# A helical minibinder against an archaeal SCP2 domain

The binder covered a largely helical surface of the SCP2 domain-containing protein from Candidatus Marsarchaeota, where hydrophobic side chains lay beside a short strand and several charged residues. All structures and outcomes were computed, and none was confirmed by experiment.

Target sequence: MSAFTRIYVTIWLILFVSQTSKLLFPSKEWAQAFTQELEHDQDFKKVASGWAWRVVVRITELPDELAKSFGSKSIGLMLDLLNSKCVECKLVSEKEAAKIPYKLTASYNVWLKVLKQELEPYQALVTGKINLRGDLPRITRFSDAALMIVRAMAKVGCSN

Starting binder sequence (85 residues): NDDDDVSDEEIEEAYQEILRIAFLSDYIKEKLKKGSSEEEKEKSIRQLKNALRIIRYLSKRFKKYFKESLEEVEKRILKLLKALQ

Folding the sequences together gives this model.
Amino acid sequence: MSAFTRIYVTIWLILFVSQTSKLLFPSKEWAQAFTQELEHDQDFKKVASGWAWRVVVRITELPDELAKSFGSKSIGLMLDLLNSKCVECKLVSEKEAAKIPYKLTASYNVWLKVLKQELEPYQALVTGKINLRGDLPRITRFSDAALMIVRAMAKVGCSN
Amino acid sequence: NDDDDVSDEEIEEAYQEILRIAFLSDYIKEKLKKGSSEEEKEKSIRQLKNALRIIRYLSKRFKKYFKESLEEVEKRILKLLKALQ
């Protein structure tokens, strides 16, 4: 077996394993994958064109092990969006999350159902299982964006 | 004063109903862009007409609290109905 054939098989196996792996939610690695998903979303680019949003994904009722790790039962994943590009994505405390004007709030278990495609993003938002808060006079612009954000999250998925 | 007797719970319920209707309108707009059967269009028209009644009711009672959002959602519903009919 040639060295070329071994390299080719090795690369294929790495790509295949990488293709089947998903990231833990929430994490920095998950946030980076989500950022790339949004940047390649042409519909989100149209909705977000000319807009700057700071959005927090609030995750409540964290399981005990994660709550110990983060020092709280709740944590936020802050997305600083400029023209559909996430220029900063980071985990933030509940106090920091409270200051962010656009919020998508749900429990850890609800987020996992969405990420595992057991709960449709539209159904989660329309039933209020993911609670949307923001500038109410402009809520229709944020509601469009929110649906696309949650759909992008579901495409990223999770390994949890 | 009847207009001043709106409870915090009623305000929250109105907020959630406005959001529900906004998400419904987003969903129907998306379906229209992708193409819809006549049955799907008829269902969407019924949903939008019901949403319009609700938004107009909320506009009368919650005018102080949500005027701009209610006006925007109503405009979206009417635009979609025009496109479907």
């Amino acid at each position: 077996m040639s060295a070329f054939t071994r390299i080719y098989v090795t690369i294929w196996l790495i790509l295949f394993v990488s293709q089947t792996s998903k990231l833990l939610f929430p994490s920095k690695e998950w946030a980076q994958a989500f950022t790339q998903e949004l940047e390649h979303d042409q519909d989100f680019k149209k909705v977000a064109s000319g807009w700057a949003w700071r959005v927090v994904v609030r995750i409540t009722e964290l399981p005990d092990e994660l709550a110990k790790s983060f020092g709280s039962k709740s944590i936020g994943l802050m997305l600083d969006l400029l023209n559909s590009k996430c220029v900063e994505c980071k985990l933030v405390s509940e106090k920091e999350a409270a200051k962010i004007p656009y919020k998508l709030t749900a429990s850890y278990n609800v987020w996992l159902k969405v990420l595992k495609q057991e709960l449709e993003p539209y159904q989660a938002l329309v039933t209020g299982k993911i609670n949307l808060r923001g500038d109410l006079p402009r809520i229709t612009r944020f509601s469009d964006a929110a649906l696309m954000i949650v759909r992008a999250m579901a495409k990223v998925g999770c390994s949890n | 004063n009847d207009d001043d007797d709106v409870s915090d719970e009623e305000i929250e319920e109105a907020y959630q109903e406005i959001l529900r209707i906004a998400f419904l309108s987003d969903y129907i707009k998306e379906k229209l862009k992708k193409g819809s059967s006549e049955e799907e269009k008829e269902k969407s028209i019924r949903q939008l007409k019901n949403a319009l009644r609700i938004i107009r009711y909320l506009s009368k009672r919650f005018k102080k609290y949500f005027k701009e959002s209610l006006e925007e959602v109503e405009k979206r519903i009417l635009k979609l109905l025009k496109a479907l009919q």

The binder's first helix crossed target Tyr122, Val126, Leu132 and Ser143, while its second followed target Leu136 to Thr140. Each trial made substitutions in the running best, initially the starting binder.

## The two helices along the hydrophobic surface

Trial 1, F23W+S69W+R76Y, altered both helices. Binder Phe23 had nestled among target Leu125, Val126, Leu132 and Ser143, Ser69 had hydrogen-bonded to the target's Leu136 backbone and touched Ile139, and Arg76 had rested on target Thr140. Computed binding went down sharply. The variant could not be placed reliably, perhaps because its added bulk crowded the interface.

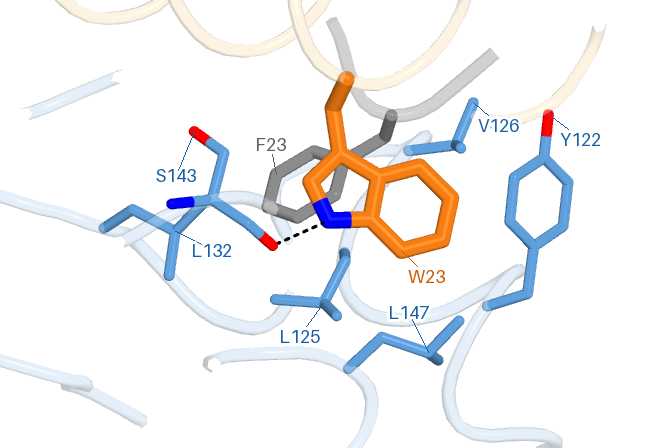
F23W is shown near target Leu125, Val126, Leu132 and Ser143, with the old side chain gray, the new one orange and target residues blue. Only one of the repeated predictions is pictured each time, with dashes for its possible hydrogen bonds; only those that persist from model to model count as bonds in the text.

Trial 2, S69V+E72Q, replaced the same serine and a glutamate lying against target Thr140. The variant was expected to be a much weaker binder. Its position was uncertain, although branched valine may have fitted poorly so near the target backbone.

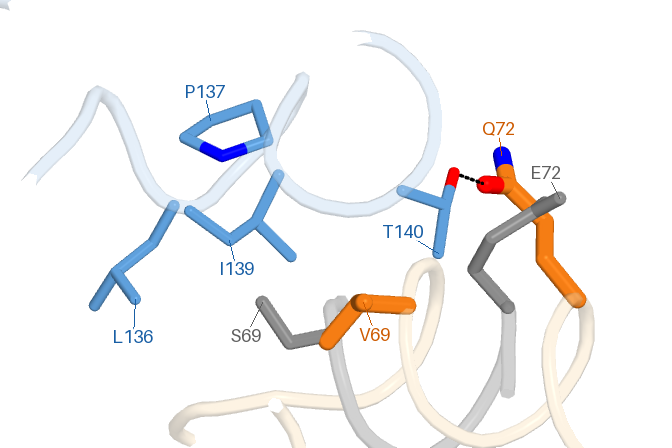
S69V+E72Q is shown with target Leu136, Pro137, Ile139 and Thr140.

In trial 3, Y27A+E72A truncated side chains that had touched target Tyr122 and Thr140, respectively. This was predicted to impair binding severely. No dependable arrangement emerged, possibly because both helices lost contact surface at once.

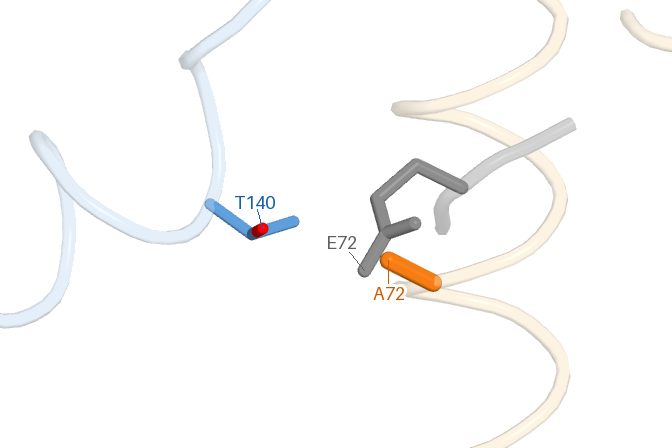
E72A is shown beside target Thr140.

Trial 4, F23D+E72H, exchanged the ring near target Leu125 and Leu132 and the glutamate on Thr140. The design was predicted to bind far more weakly. Its contacts could not be assigned, but burying a carboxylate among hydrophobic residues would probably be costly.

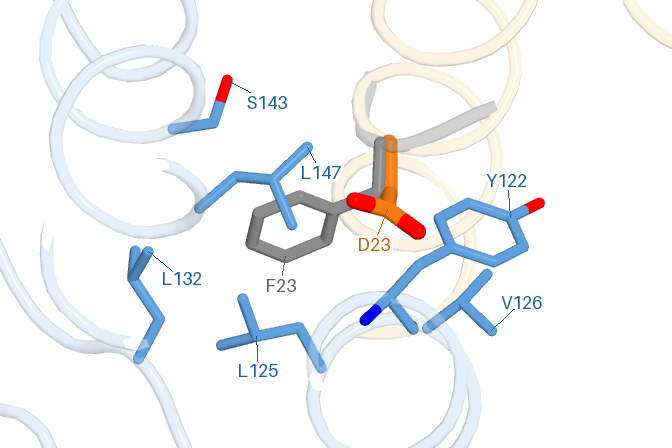
F23D is shown near target Leu125, Val126 and Leu132, with the variant superimposed on the earlier design's pose.

## The strand edge and neighbouring helices

In trial 5, Y15L+L19W+R76N changed a tyrosine against target Arg133 and Leu136, a leucine against Leu132 and Ile139, and the arginine on Thr140. Computed binding fell steeply. Without a trustworthy complex, the contacts offered no explanation.

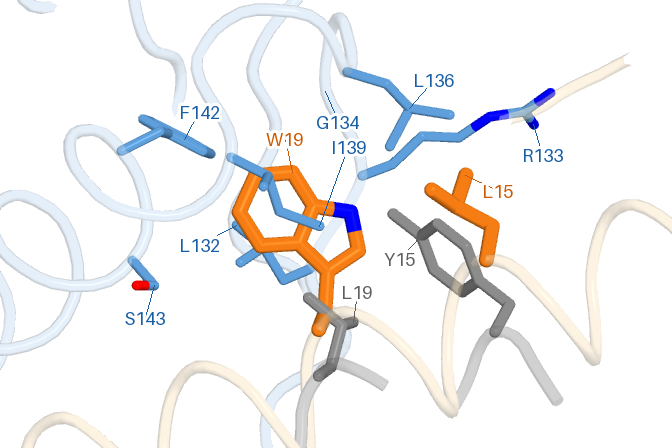
Y15L+L19W is shown with target Leu132, Arg133, Leu136 and Ile139.

Trial 6 combined E12D+L24S+R76T. Binder Glu12 had formed a salt bridge with target Arg133, Leu24 had grazed target Tyr122, and Arg76 had met target Thr140. The combination was predicted to diminish binding greatly. No clear binding mode remained, and the shorter side chains may have fallen short of their partners.

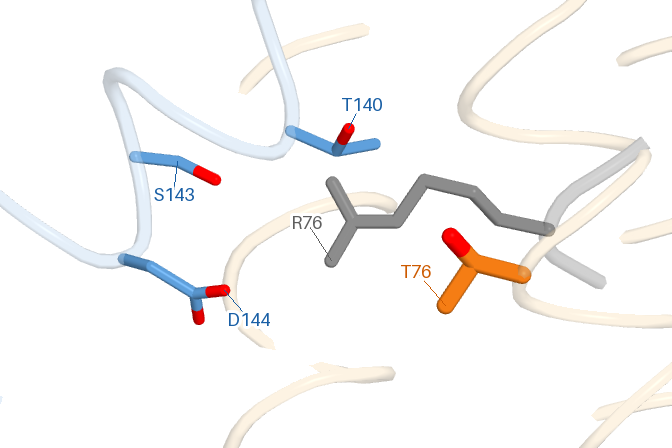
R76T is shown with target Thr140, Ser143 and Asp144.

Trial 7, Y65H+V73A, altered residues that had only brushed target Leu136 and Thr140, respectively. The variant was expected to be a weaker binder. Neither replacement kept a consistent contact, suggesting that even marginal residues contributed to fit or helix support.

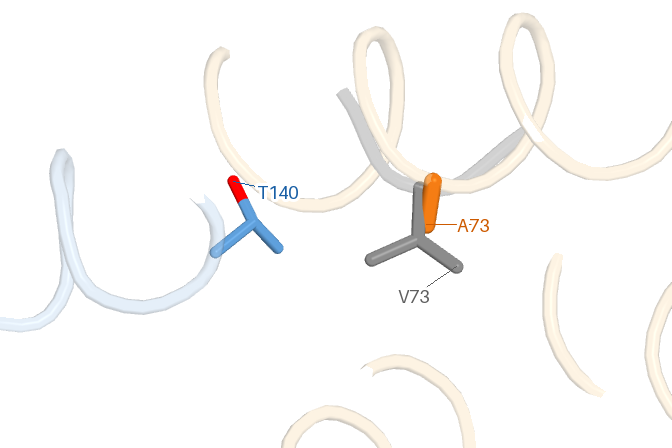
V73A is shown beside target Thr140.

Trial 8 introduced L19I+A22Y+F23W. Binder Leu19 and Phe23 had both contacted target Leu132, while Ala22 had skimmed target Thr140 and Ser143. Predicted binding dropped markedly, leaving the starting design as the running best. The variant had no well-defined placement, conceivably because two enlarged side chains held the first helix away.

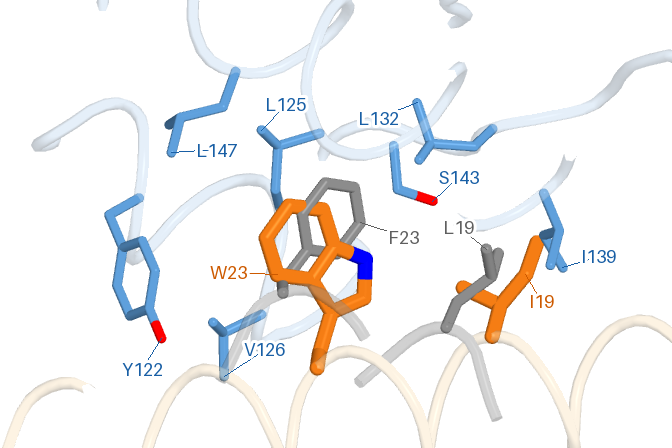
L19I+F23W is shown with target Leu125, Val126, Leu132, Ile139 and Ser143.

## The surfaces around target Tyr122, Leu136 and Asp144

Trial 9, Y27V+S69A, replaced the tyrosine against target Tyr122 and the serine bonded to the target's Leu136 backbone. The design was predicted to bind far more tightly and became the running best. Binder Val27 still touched Tyr122, and Ala69 lay against Leu136. Binder Ile18 gained contact with target Leu136 and Asp26 with target Ser143, while Phe23 traded target Val126 and Leu132 for Tyr122, and Glu72 left target Thr140. A small nonpolar residue at position 69 may have allowed closer seating than valine or tryptophan, although neither substitution was tested alone.

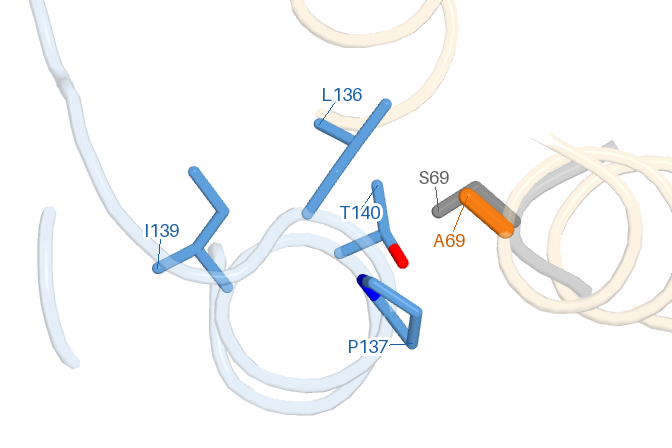
S69A is shown with target Leu136, Pro137, Ile139 and Thr140.

Trial 10 applied D26A+R76K. Binder Asp26 had hydrogen-bonded to target Ser143 and the Asp144 backbone, close to Asp144's negative charge. Binder Arg76 had bonded to target Ser143 and the Thr140 backbone. Computed binding went up, and both substitutions were carried forward. Ala26 touched Ser143 and Asp144, while Lys76 kept the arginine's bonds and added one to the backbone of target Arg141. Binder Lys29 formed a salt bridge with Asp144, and the binder's Ala22 backbone bonded to Ser143. Relief of charge repulsion and additional backbone bonding were both plausible contributors.

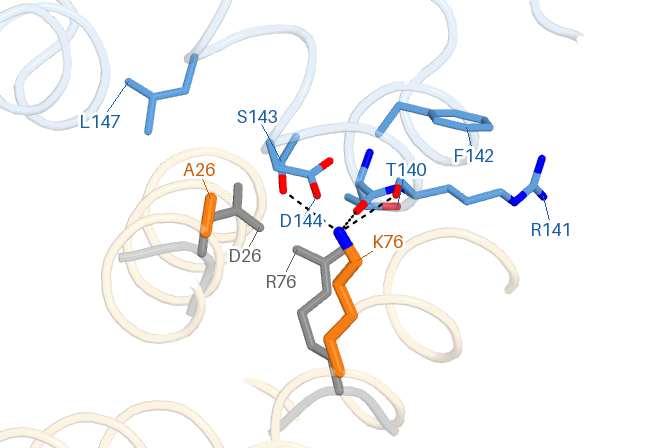
D26A+R76K is shown with target Thr140, Arg141, Ser143 and Asp144.

## The target backbone and charged rim

Trial 11 tested Y15H+E30W. Binder Tyr15 by then hydrogen-bonded to the backbone of target Leu132 and Gly134, and Glu30 paired with target Arg151. The substitutions were predicted to impair binding substantially. His15 retained only contact with target Leu136. Trp30 reached target Asp43, Leu147 and Met148 and bonded to Asp144, while binder Lys33 approached the like-charged target Lys46. The new contacts apparently did not offset the lost backbone bonds and salt bridge.

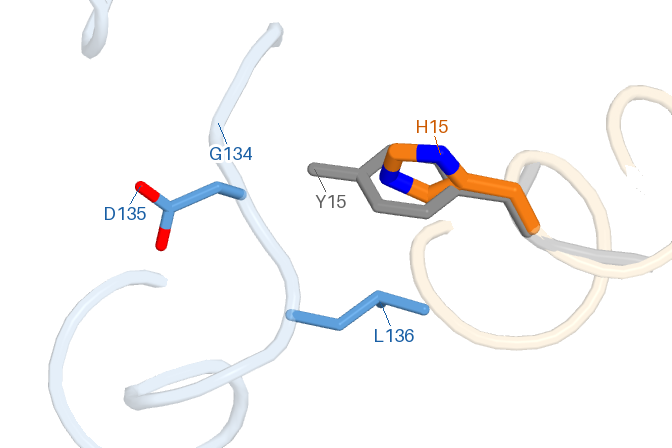
Y15H is shown with target Gly134, Asp135 and Leu136, with the old binder superimposed on the new pose.

In trial 12, Y15F+R20Y removed that tyrosine's backbone-bonding hydroxyl and replaced an arginine resting on target Val126. A much weaker binder was expected. Its geometry was unresolved, so a role for the hydroxyl was plausible but could not be separated from the effect of R20Y.

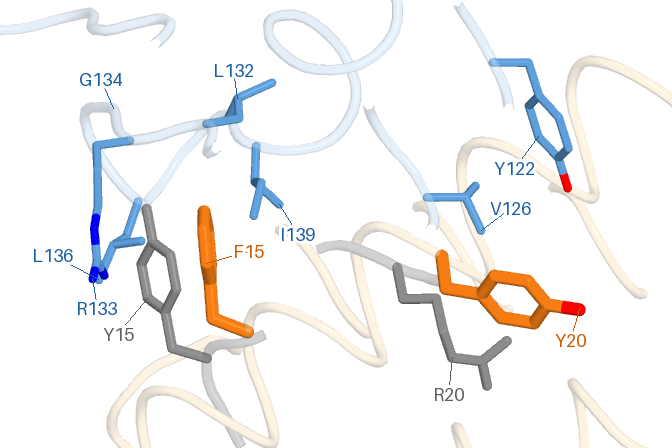
Y15F+R20Y is shown with target Val126, Leu132, Arg133, Gly134 and Leu136.

Trial 13, I18V+K76A, shortened the isoleucine on target Leu136 and the lysine bonded to target Thr140, Arg141 and Ser143. Computed binding went down considerably. Binder Val18 met target Ile139 instead, and Ala76 scarcely reached Thr140. Binder Tyr15 and Ala22 also lost their respective bonds to target Leu132 and Ser143. As with the earlier tyrosine, asparagine and threonine variants, position 76 may have needed a long, positively charged donor.

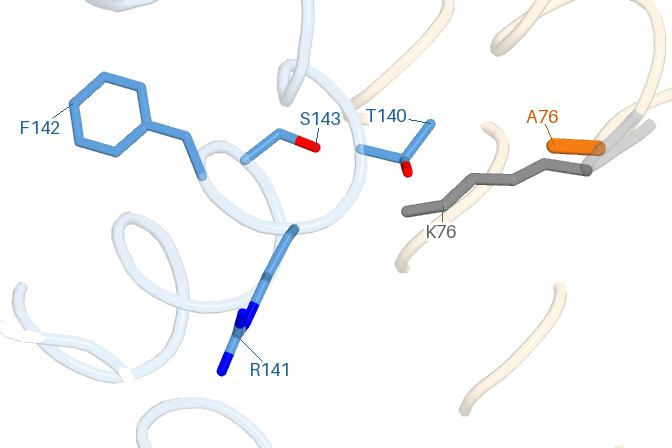
K76A is shown with target Thr140, Arg141, Phe142 and Ser143.

## The second helix near target Pro137

Trial 14, F66L+E68P, changed residues lying against target Leu136 and Pro137, respectively. The variant was predicted to bind more weakly. Binder Pro68 still met Pro137, but Leu66 made only glancing contact, and binder Gln16 lost a hydrogen bond to target Asn131. Reduced hydrophobic coverage or proline strain in the helix could have been responsible.

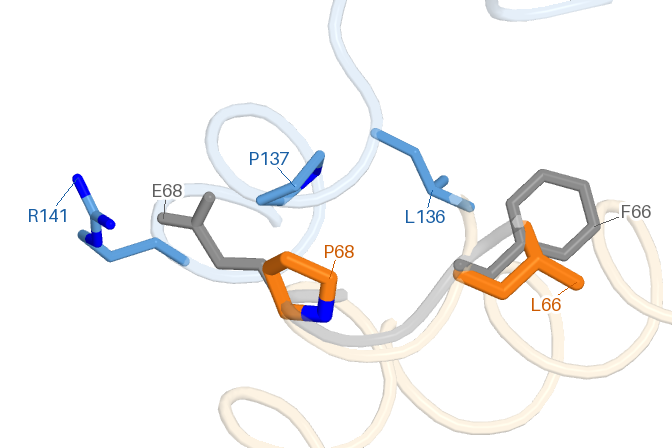
F66L+E68P is shown with target Leu136, Pro137 and Arg141.

Trial 15 introduced R20E+E72I+K75E. Binder Arg20 had touched target Val126, Glu72 had formed a salt bridge with target Arg141, and Lys75 had lacked a stable target partner. The set was predicted to boost binding and was retained. Ile72 spread across target Pro137, Thr140 and Arg141, Glu20 stayed on Val126, and Glu75 remained unengaged. Binder Phe23 regained target Val126 and Leu132, although Gln16 lost its bond to target Asn131. Broader nonpolar contact may have outweighed the salt bridge, but no substitution was isolated.

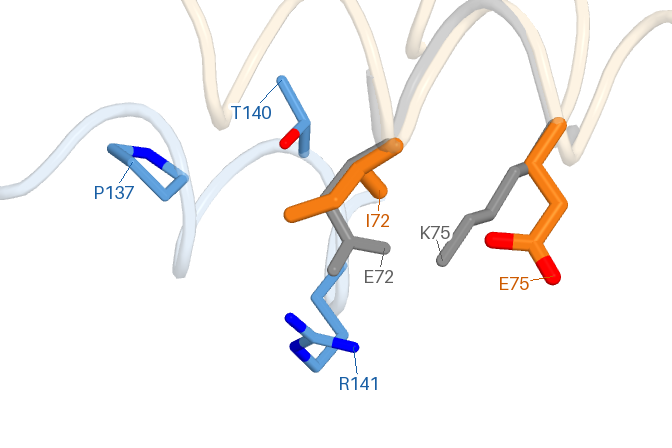
E72I+K75E is shown with target Pro137, Thr140 and Arg141.

## The whole interface

The best design overall carried R20E+D26A+Y27V+S69A+E72I+K75E+R76K. It was predicted to bind far more tightly than the starting design, with a confidently modelled interface.

Final binder sequence: NDDDDVSDEEIEEAYQEILEIAFLSAVIKEKLKKGSSEEEKEKSIRQLKNALRIIRYLSKRFKKYFKEALEIVEEKILKLLKALQ

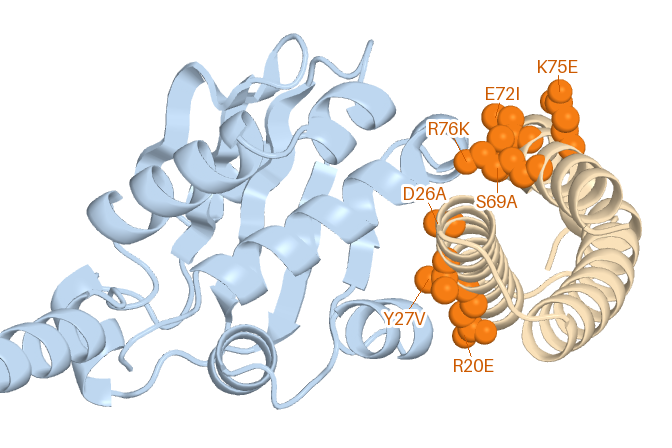
The final complex is shown with the target pale blue, the binder pale orange and side chains that differ from the start as orange spheres.

Because substitutions always came in groups, the preferences at individual positions remained inferences. On the binder's first helix, the predictions favored Phe23 in the hydrophobic patch around target Leu125 and Leu132, and Tyr15 bonding to the target backbone, supported by aliphatic Ile18, Leu19 and Val27. They favored small, neutral residues at positions 22 and 26, with binder Glu12, Lys29 and Glu30 complementing target Arg133, Asp144 and Arg151. On the second helix, they favored Phe66, small Ala69, and nonpolar Ile72 and Val73 along target Leu136 to Arg141, with Lys76 donating hydrogen bonds to the target backbone.

The predictions disfavored designs with tryptophan or aspartate at binder position 23, added bulk at 22 or 69, or an acid at 26 beside target Asp144. The same held for designs that replaced Tyr15, put proline in the second helix, or removed the long basic side chain at 76.